# Nanobody variants against a bacterial putative Se/S carrier protein-like domain

A cysteine, set in a loop between an aspartate and a glycine, is the most distinctive residue of this binding site. Around it lie part of a helix and several largely nonpolar strand residues. The target is a bacterial putative Se/S carrier protein-like domain-containing protein, possibly represented here by just one domain, and the binder is a nanobody of 116 residues.

Target sequence: MAQGVILFPSIHFALRAEKLVKQKGILHKLIPVPRHLSSDCGVCLRVPWEKKEEVLGILGQGSVKVDGAHPLPDKS

Starting nanobody: EVQLVESGGGLVQPGRSLTLSCAASGFTIIGAPAGWYRQAPGKQRELVAAIDRGGTEYADSVKGRFTISRDNAKNSIYLQMNSLRPEDTALYYCAAFSVRRAQLYWGQGTQVTVSS

Structure prediction before any mutation:
């Protein structure tokens, strides 16, 4: 299953995002921002890429500030 | 071994102040995304204050009363809590994300009880 990451301006938003996504039962994990990406915050949220639009919608409704969303290379 | 250890909680009367400390060992908390959270009985854990490279953030309910800060010499973060109210009663947790270890760490929590 393809993965992607959501980037945030701070750990506050990353943790709020994790909480909201967890409440909706979407697979997720907090991980370090991948080396090919840059962010002011060193932590991001990994999600299934097919869920990207759903996750962004949940975060928007929860007023979670997002700095971007990026697909990850397939690692299996 | 990585640990976050909170201290400074206790029983205090309304209107008084407390300072919570969170000492990191096994990694440097300097520059790390970090924060204070709290959980009251029957409620969800909620943000109190966060600190990172982008600055500080506070929950609306504590803004103007609580201050988060770092002490680089002690590898610690603090929460100064002024004008305490009964609704501030909770278990207070420190959290920090270690980029080098790729992990979020939580402390065990320190109890703050505000009661007449």
């Amino acid at each position: 299953m393809a993965q992607g990451v959501i980037l945030f301006p701070s750990i506050h938003f990353a943790l709020r995002a994790e909480k909201l996504v967890k409440q909706k039962g979407i697979l997720h994990k907090l991980i370090p921002v991948p080396r090919h990406l840059s962010s002011d915050c060193g932590v991001c949220l990994r999600v299934p890429w097919e869920k990207k639009e759903e996750v962004l919608g949940i975060l928007g409704q929860g007023s979670v500030k997002v700095d971007g969303a990026h697909p990850l290379p397939d690692k299996s | 071994e990585v640990q976050l250890v909170e201290s400074g909680g206790g029983l205090v009367q309304p209107g008084r102040s407390l300072t919570l400390s969170c000492a990191a060992s096994g990694f440097t908390i300097i520059g790390a995304p970090a924060g204070w959270y709290r959980q009251a009985p029957g409620k969800q854990r909620e943000l109190v204050a966060a600190i990172d490279r982008g600055g500080t953030e506070y929950a609306d309910s504590v803004k103007g009363r609580f201050t988060i800060s770092r002490d680089n010499a002690k590898n610690s973060i603090y929460l100064q809590m002024n004008s305490l109210r009964p609704e501030d009663t909770a278990l207070y947790y420190c959290a920090a994300f270690s980029v080098r270890r790729a992990q979020l760490y939580w402390g065990q929590g320190t109890q703050v009880t505000v009661s007449s």

Residues are numbered sequentially along each chain, without an antibody numbering scheme. All structures, and every verdict on whether a mutation strengthens binding, weakens it or leaves it alone, come from computation and not from measurement. Each mutant is built on and compared with the reference, the best design up to that point.

In the starting model, binder Pro33 in CDR1 rests on target Ile11, while Asp52 and Glu57 in CDR2 meet the target around Ser10. From CDR3, Phe97, Val99 and Ala102 together cover target Ile31, Pro32, Gly42 and Val43. Binder Tyr37 and Leu104 touch Leu15 on the target helix, and binder Leu47 touches target His12.

Mutant 1. A102E, in CDR3, is expected to enhance affinity. The alanine lies against target Pro32, and the glutamate keeps that contact while adding length and a negative charge. Target Lys29 is nearby, so electrostatic attraction may contribute, although the contacts show no salt bridge. This mutant becomes the reference.

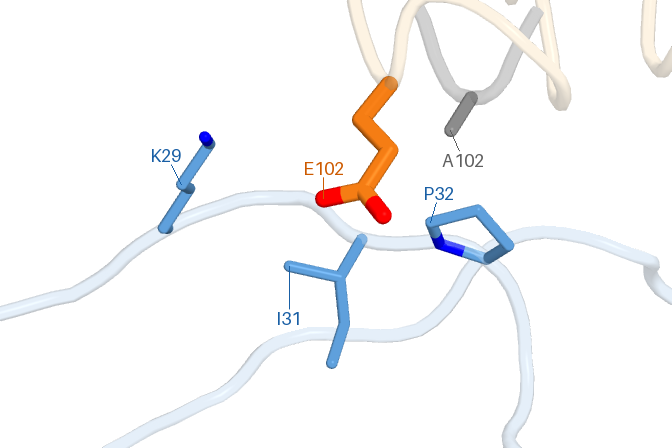
A102E beside target Lys29, Ile31 and Pro32, with the old side chain in gray, the new one in orange and target residues in blue. Only one of the repeated predictions is pictured each time, with dashes for its possible hydrogen bonds; a bond that most other predictions lack is treated as absent in the text.

Mutant 2. D52Y, in CDR2, ranks far lower. In the current reference, Asp52 sits against target Cys41 and forms a hydrogen bond with the backbone of target Gly42. With tyrosine, the nanobody cannot be placed reliably on the target, so there are no new contacts to interpret. The ring is plausibly too bulky for the space beside this loop, and Asp52 stays.

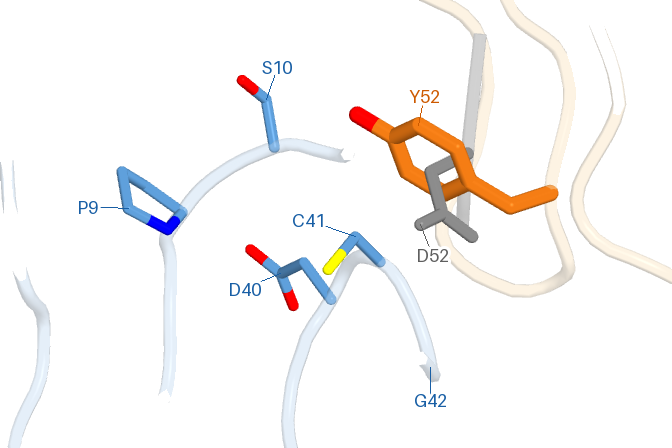
D52Y with target Ser10, Asp40, Cys41 and Gly42.

Mutant 3. V99A, in CDR3, is predicted to stabilize the complex. Valine and alanine both touch target Pro32, so the contacts do not account for the gain. One possibility is that valine, which branches right next to the backbone, restricts the loop in a way that alanine does not. The reference now carries V99A/A102E.

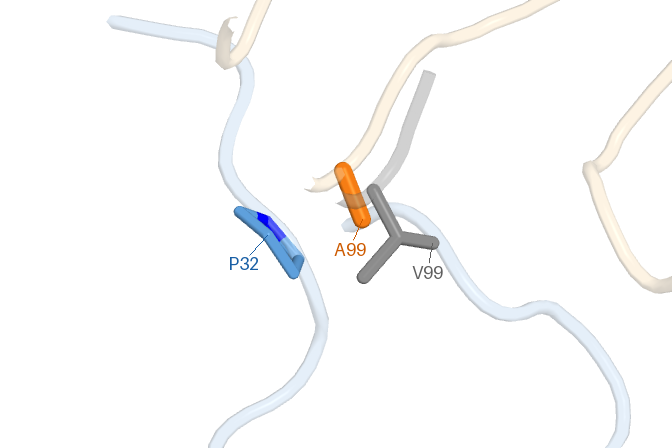
V99A next to target Pro32.

Mutant 4. T28S, in CDR1, leaves the ranking essentially unchanged. The mutation removes a methyl group and keeps the hydroxyl. Neither side chain makes a lasting contact with the target, which probably explains why the difference matters so little. The reference keeps Thr28.

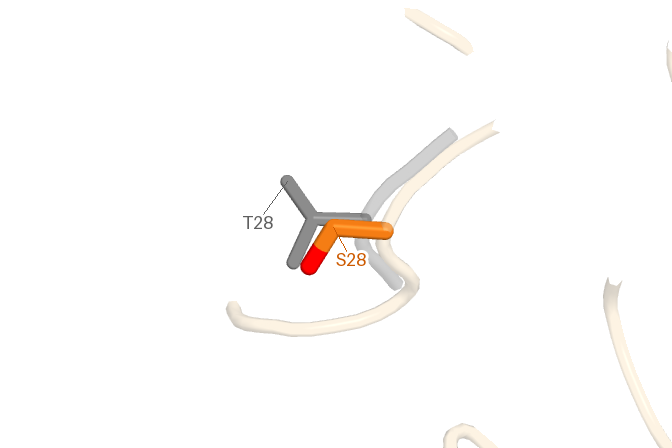
T28S, with no target residue close enough to be drawn.

Mutant 5. P33L, also in CDR1, is expected to reduce affinity sharply. In the reference, the compact proline ring nestles against target Ile11, Gly42 and Val43, whereas the leucine mutant yields no trustworthy model of the complex. Leucine is nonpolar too, but it projects farther and releases the backbone constraint that proline imposes. Either difference could spoil a close fit, and proline is retained.

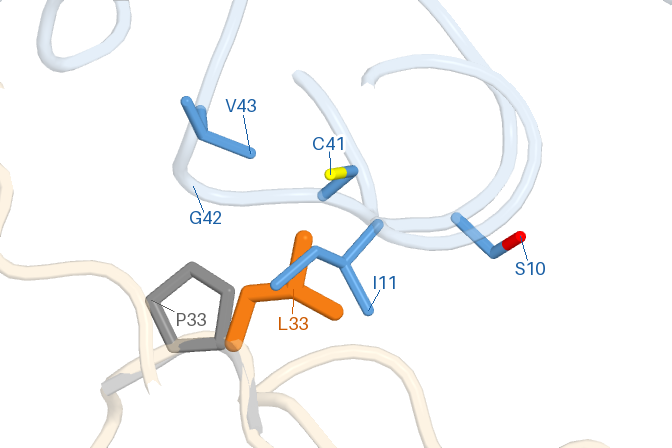
P33L laid onto the reference pose, with target Ser10, Ile11, Cys41, Gly42 and Val43.

Mutant 6. With E57Y in CDR2, the design ranks much lower. Glu57 forms a hydrogen bond with target Ser10, a suitable partner for a carboxylate. The position of the tyrosine mutant on the target is too uncertain to describe. A rigid aromatic side chain may be unable to reproduce the polar contact of a flexible acid, and the mutation is dropped.

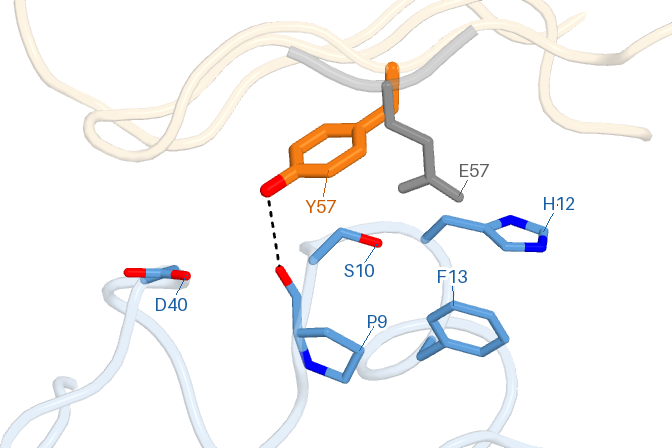
E57Y near target Ser10, His12, Phe13 and Asp40.

Mutant 7. A34V, in CDR1, is predicted to destabilize the complex. Alanine only grazes target Ile11, and valine, although larger, makes no persistent target contact. Binder Arg53 gains a main-chain hydrogen bond with the backbone of target Asp40, but this does not rescue the mutant. The extra bulk may disturb the nanobody's own packing next to Pro33, an explanation these contacts cannot confirm. Ala34 remains.

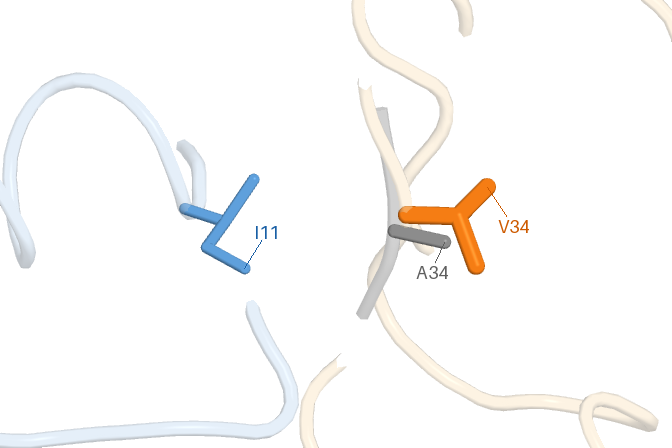
A34V and target Ile11.

Mutant 8. D52Y, now made on the reference that includes V99A, again ranks far lower. This time the model places the ring against target Ser10, Ile11, Asp40 and Cys41, and binder Glu102 gains a backbone hydrogen bond to target Lys29. However, target Gly42 loses both its hydrogen bond with binder residue 52 and its contact with binder Pro33. The ring appears to spread over the surface at the expense of a specific fit to the loop. The reference is unchanged.

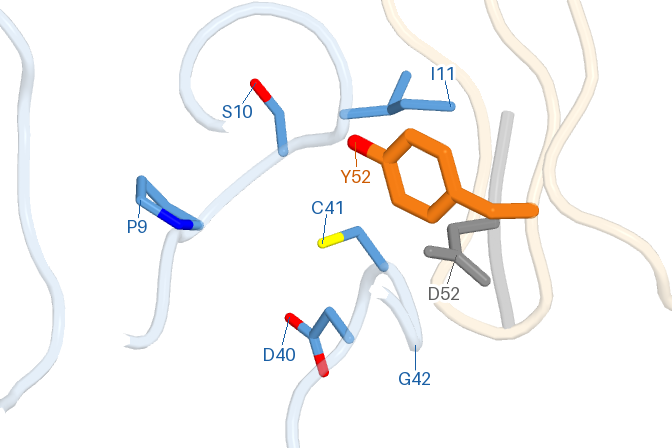
D52Y among target Ser10, Ile11, Asp40, Cys41 and Gly42.

Mutant 9. A99F is expected to reduce affinity. Phenylalanine keeps the alanine's contact with target Pro32 and also reaches target Gly42, which loses its contacts with binder Pro33 and Asp52. Asp52 bonds to the backbone of target Ile11 instead, and binder Trp106 leaves target Leu15. New contacts from binder Glu57 to target His12 and from binder Glu102 to target Lys29 do not compensate. The ring seems to shift the wider interface, and Ala99 is kept.

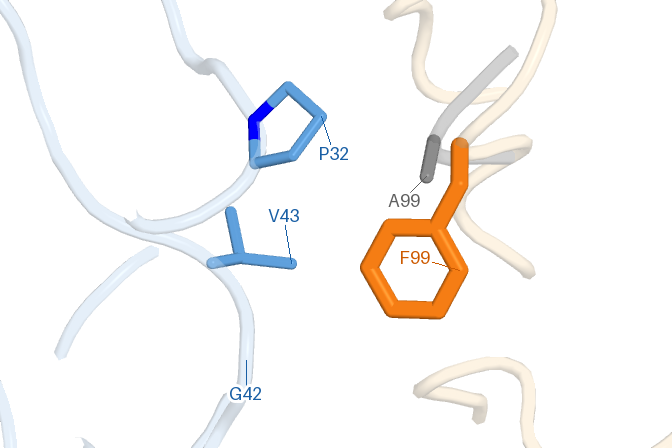
A99F with target Pro32, Gly42 and Val43.

Mutant 10. D52S ranks lower than the reference. Serine gives up the aspartate's contact with target Cys41 and its hydrogen bond to the target Gly42 backbone, bonding to the backbone of target Asp40 instead. Binder Glu57 also comes to rest on target His12. Serine is polar enough to engage this loop but may be too short to fill the space against the cysteine. It is not carried forward.

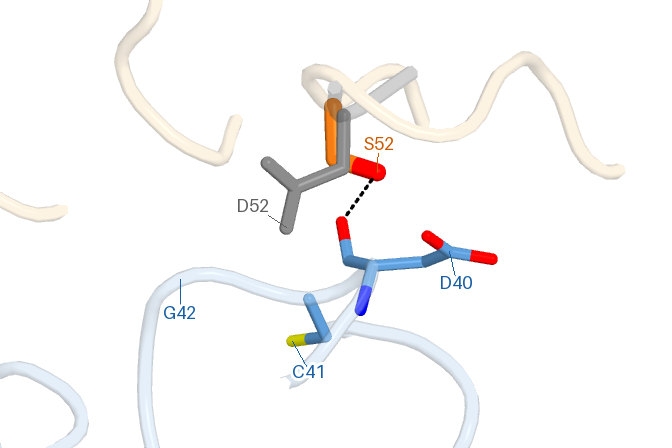
D52S beside target Asp40, Cys41 and Gly42.

Mutant 11. A99L is predicted to leave affinity about where it is. Leucine touches target Pro32 just as alanine does. Because leucine is larger than valine, size alone cannot explain the results at this position. A more consistent inference is that a flexible side chain can be accommodated, while branching next to the backbone or a rigid ring carries a cost. The reference keeps alanine.

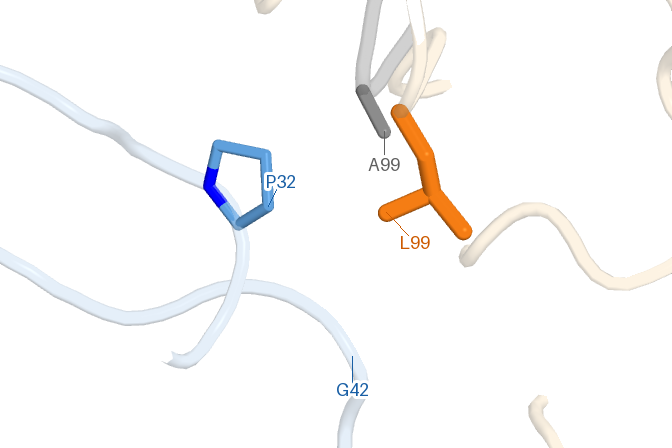
A99L near target Pro32 and Gly42.

Mutant 12. L104F, in CDR3, is predicted to stabilize the complex. Leucine reaches only target Leu15, whereas phenylalanine contacts Ile11 and Leu15 on the target helix and Leu30 and Val43 on the target strands. The broad ring probably fills a hydrophobic recess between these elements. Nearby, target Ile11 exchanges its contact with binder Pro33 for one with binder Ala50, and binder Arg53 settles against target Ser39. The reference becomes V99A/A102E/L104F.

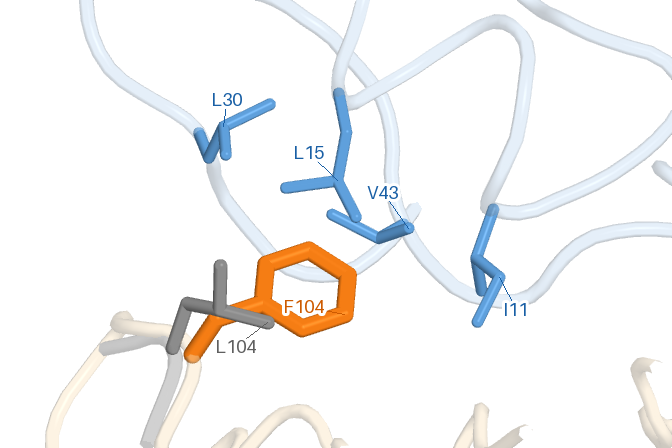
L104F with target Ile11, Leu15, Leu30 and Val43.

Mutant 13. G54R, in CDR2, ranks lower. Gly54 pairs with target Asp40 through a hydrogen bond between the two backbones. Arginine replaces this with packing and a salt bridge to the same aspartate, plus a hydrogen bond to the backbone of target Ser39. Binder Pro33 regains target Ile11, but binder Asp52 and Arg53 lose their packing against target Cys41 and Ser39, respectively. The close backbone approach that glycine allows is apparently worth more than the charge pair, so Gly54 stays.

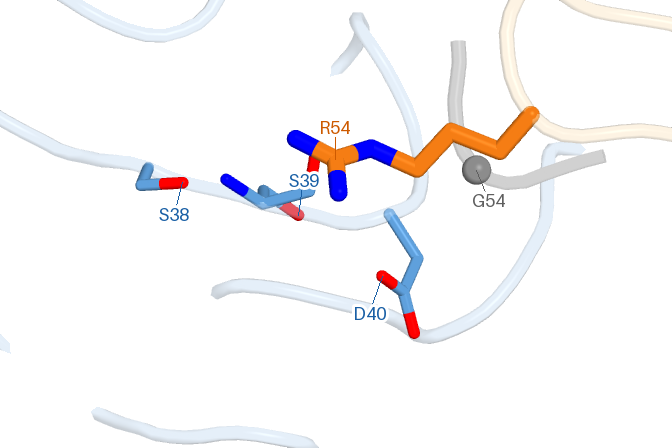
G54R alongside target Ser38, Ser39 and Asp40.

Mutant 14. F97W, in CDR3, is expected to reduce affinity greatly. Both rings contact target Leu30, Ile31, Pro32 and Val43, so the visible differences lie elsewhere. Binder Asp52 loses its hold on target Cys41 and Gly42, and binder Arg53 leaves target Ser39, although binder Pro33 picks up target Ile11. The larger indole may act as a wedge that shifts CDR2 off the cysteine loop. Phe97 is retained.

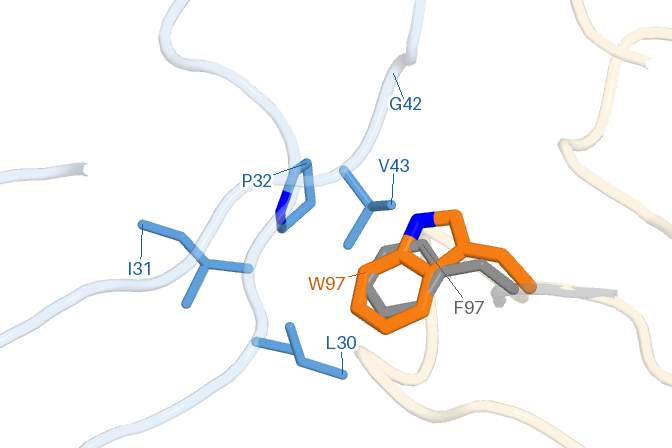
F97W against target Leu30, Ile31, Pro32, Gly42 and Val43.

Mutant 15. G54Y is predicted to destabilize the complex severely. Tyrosine lies against target Cys41 and Gly42, but the glycine's backbone hydrogen bond to target Asp40 disappears, as does the packing of binder Arg53 against target Ser39 and Asp40. Both replacements at position 54 thus lose the same backbone bond, suggesting that this turn has little room for a large side chain, whether charged or aromatic. The reference stands.

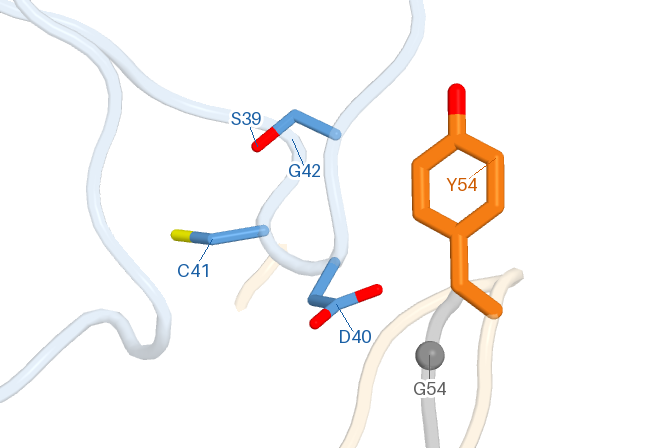
G54Y with target Ser39, Asp40, Cys41 and Gly42.

Mutant 16. P33E ranks far below the reference. Glutamate keeps the proline's contacts with target Gly42 and Val43 and adds one with target Ile11. It also forms a hydrogen bond to the target Gly42 backbone, while binder Asp52 loses its own bond there. Likely costs include placing a charge among nonpolar groups and competing with a neighboring acid. As with leucine, the proline's compact shape and rigidity are also gone, and the mutation is set aside.

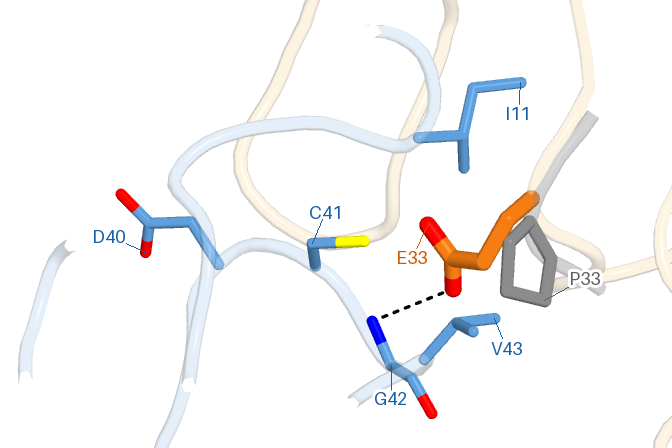
P33E near target Ile11, Asp40, Cys41, Gly42 and Val43.

Mutant 17. D52Q ranks about level with the reference. Glutamine keeps the contact with target Cys41, adds target Ser10, and bonds to the target backbone at Ile11 in place of Gly42. Binder Pro33 regains target Ile11, and binder Arg53 trades its contact with target Ser39 for a backbone hydrogen bond with target Asp40. A negative charge therefore seems dispensable at position 52, provided a medium-sized polar side chain can touch the cysteine and find a backbone partner. With no clear gain, Asp52 remains.

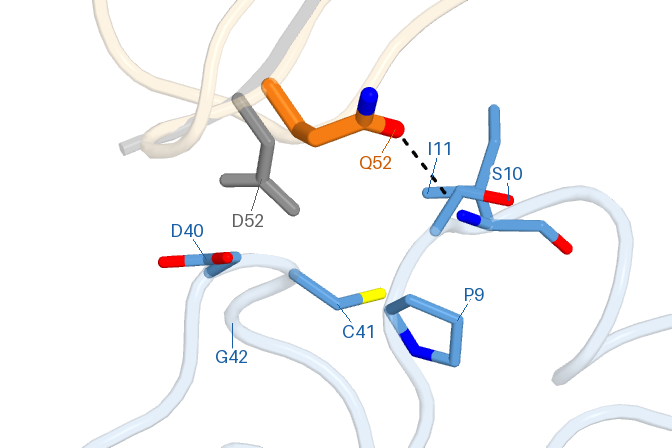
D52Q among target Ser10, Ile11, Asp40, Cys41 and Gly42.

The best design of the series is V99A/A102E/L104F. It ranks far higher than the starting nanobody, and its interface is predicted with confidence.

Final nanobody: EVQLVESGGGLVQPGRSLTLSCAASGFTIIGAPAGWYRQAPGKQRELVAAIDRGGTEYADSVKGRFTISRDNAKNSIYLQMNSLRPEDTALYYCAAFSARREQFYWGQGTQVTVSS

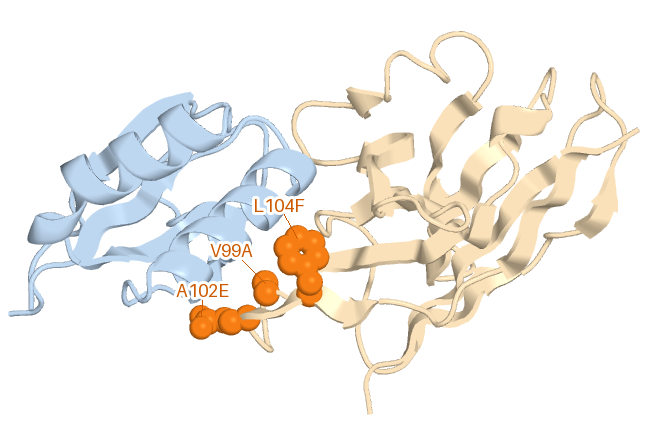
The whole final complex, with the target in pale blue, the binder in pale orange and the side chains that differ from the start as orange spheres.

The predictions favor a binder that covers the target's nonpolar surface with two phenylalanines from CDR3. Phe97 lies along target Leu30, Ile31, Pro32 and Val43, and Phe104 bridges the target's strands and helix. Beside them, alanine or leucine suits binder position 99, and glutamate is preferred to alanine at 102, where it contacts target Lys29 and Pro32 in the final model. Binder Tyr37, Leu47, Ala50 and Trp106 add contacts with the helix, although no mutant tests their importance.

Around the target's cysteine loop, the predictions favor a close fit with hydrogen bonds to the backbone. On the binder, this means proline at 33, a medium-sized polar residue such as aspartate or glutamine at 52, and glycine at 54, with glutamate at 57 to pair with target Ser10. They disfavor tyrosine at binder positions 52, 54 and 57, serine at 52, arginine at 54, leucine or glutamate at 33, valine at 34, tryptophan at 97, and valine or phenylalanine at 99. Added bulk is expected to help in the hydrophobic recess reached from position 104, and is best avoided wherever it would disturb the fit of CDR1 and CDR2 against the cysteine loop.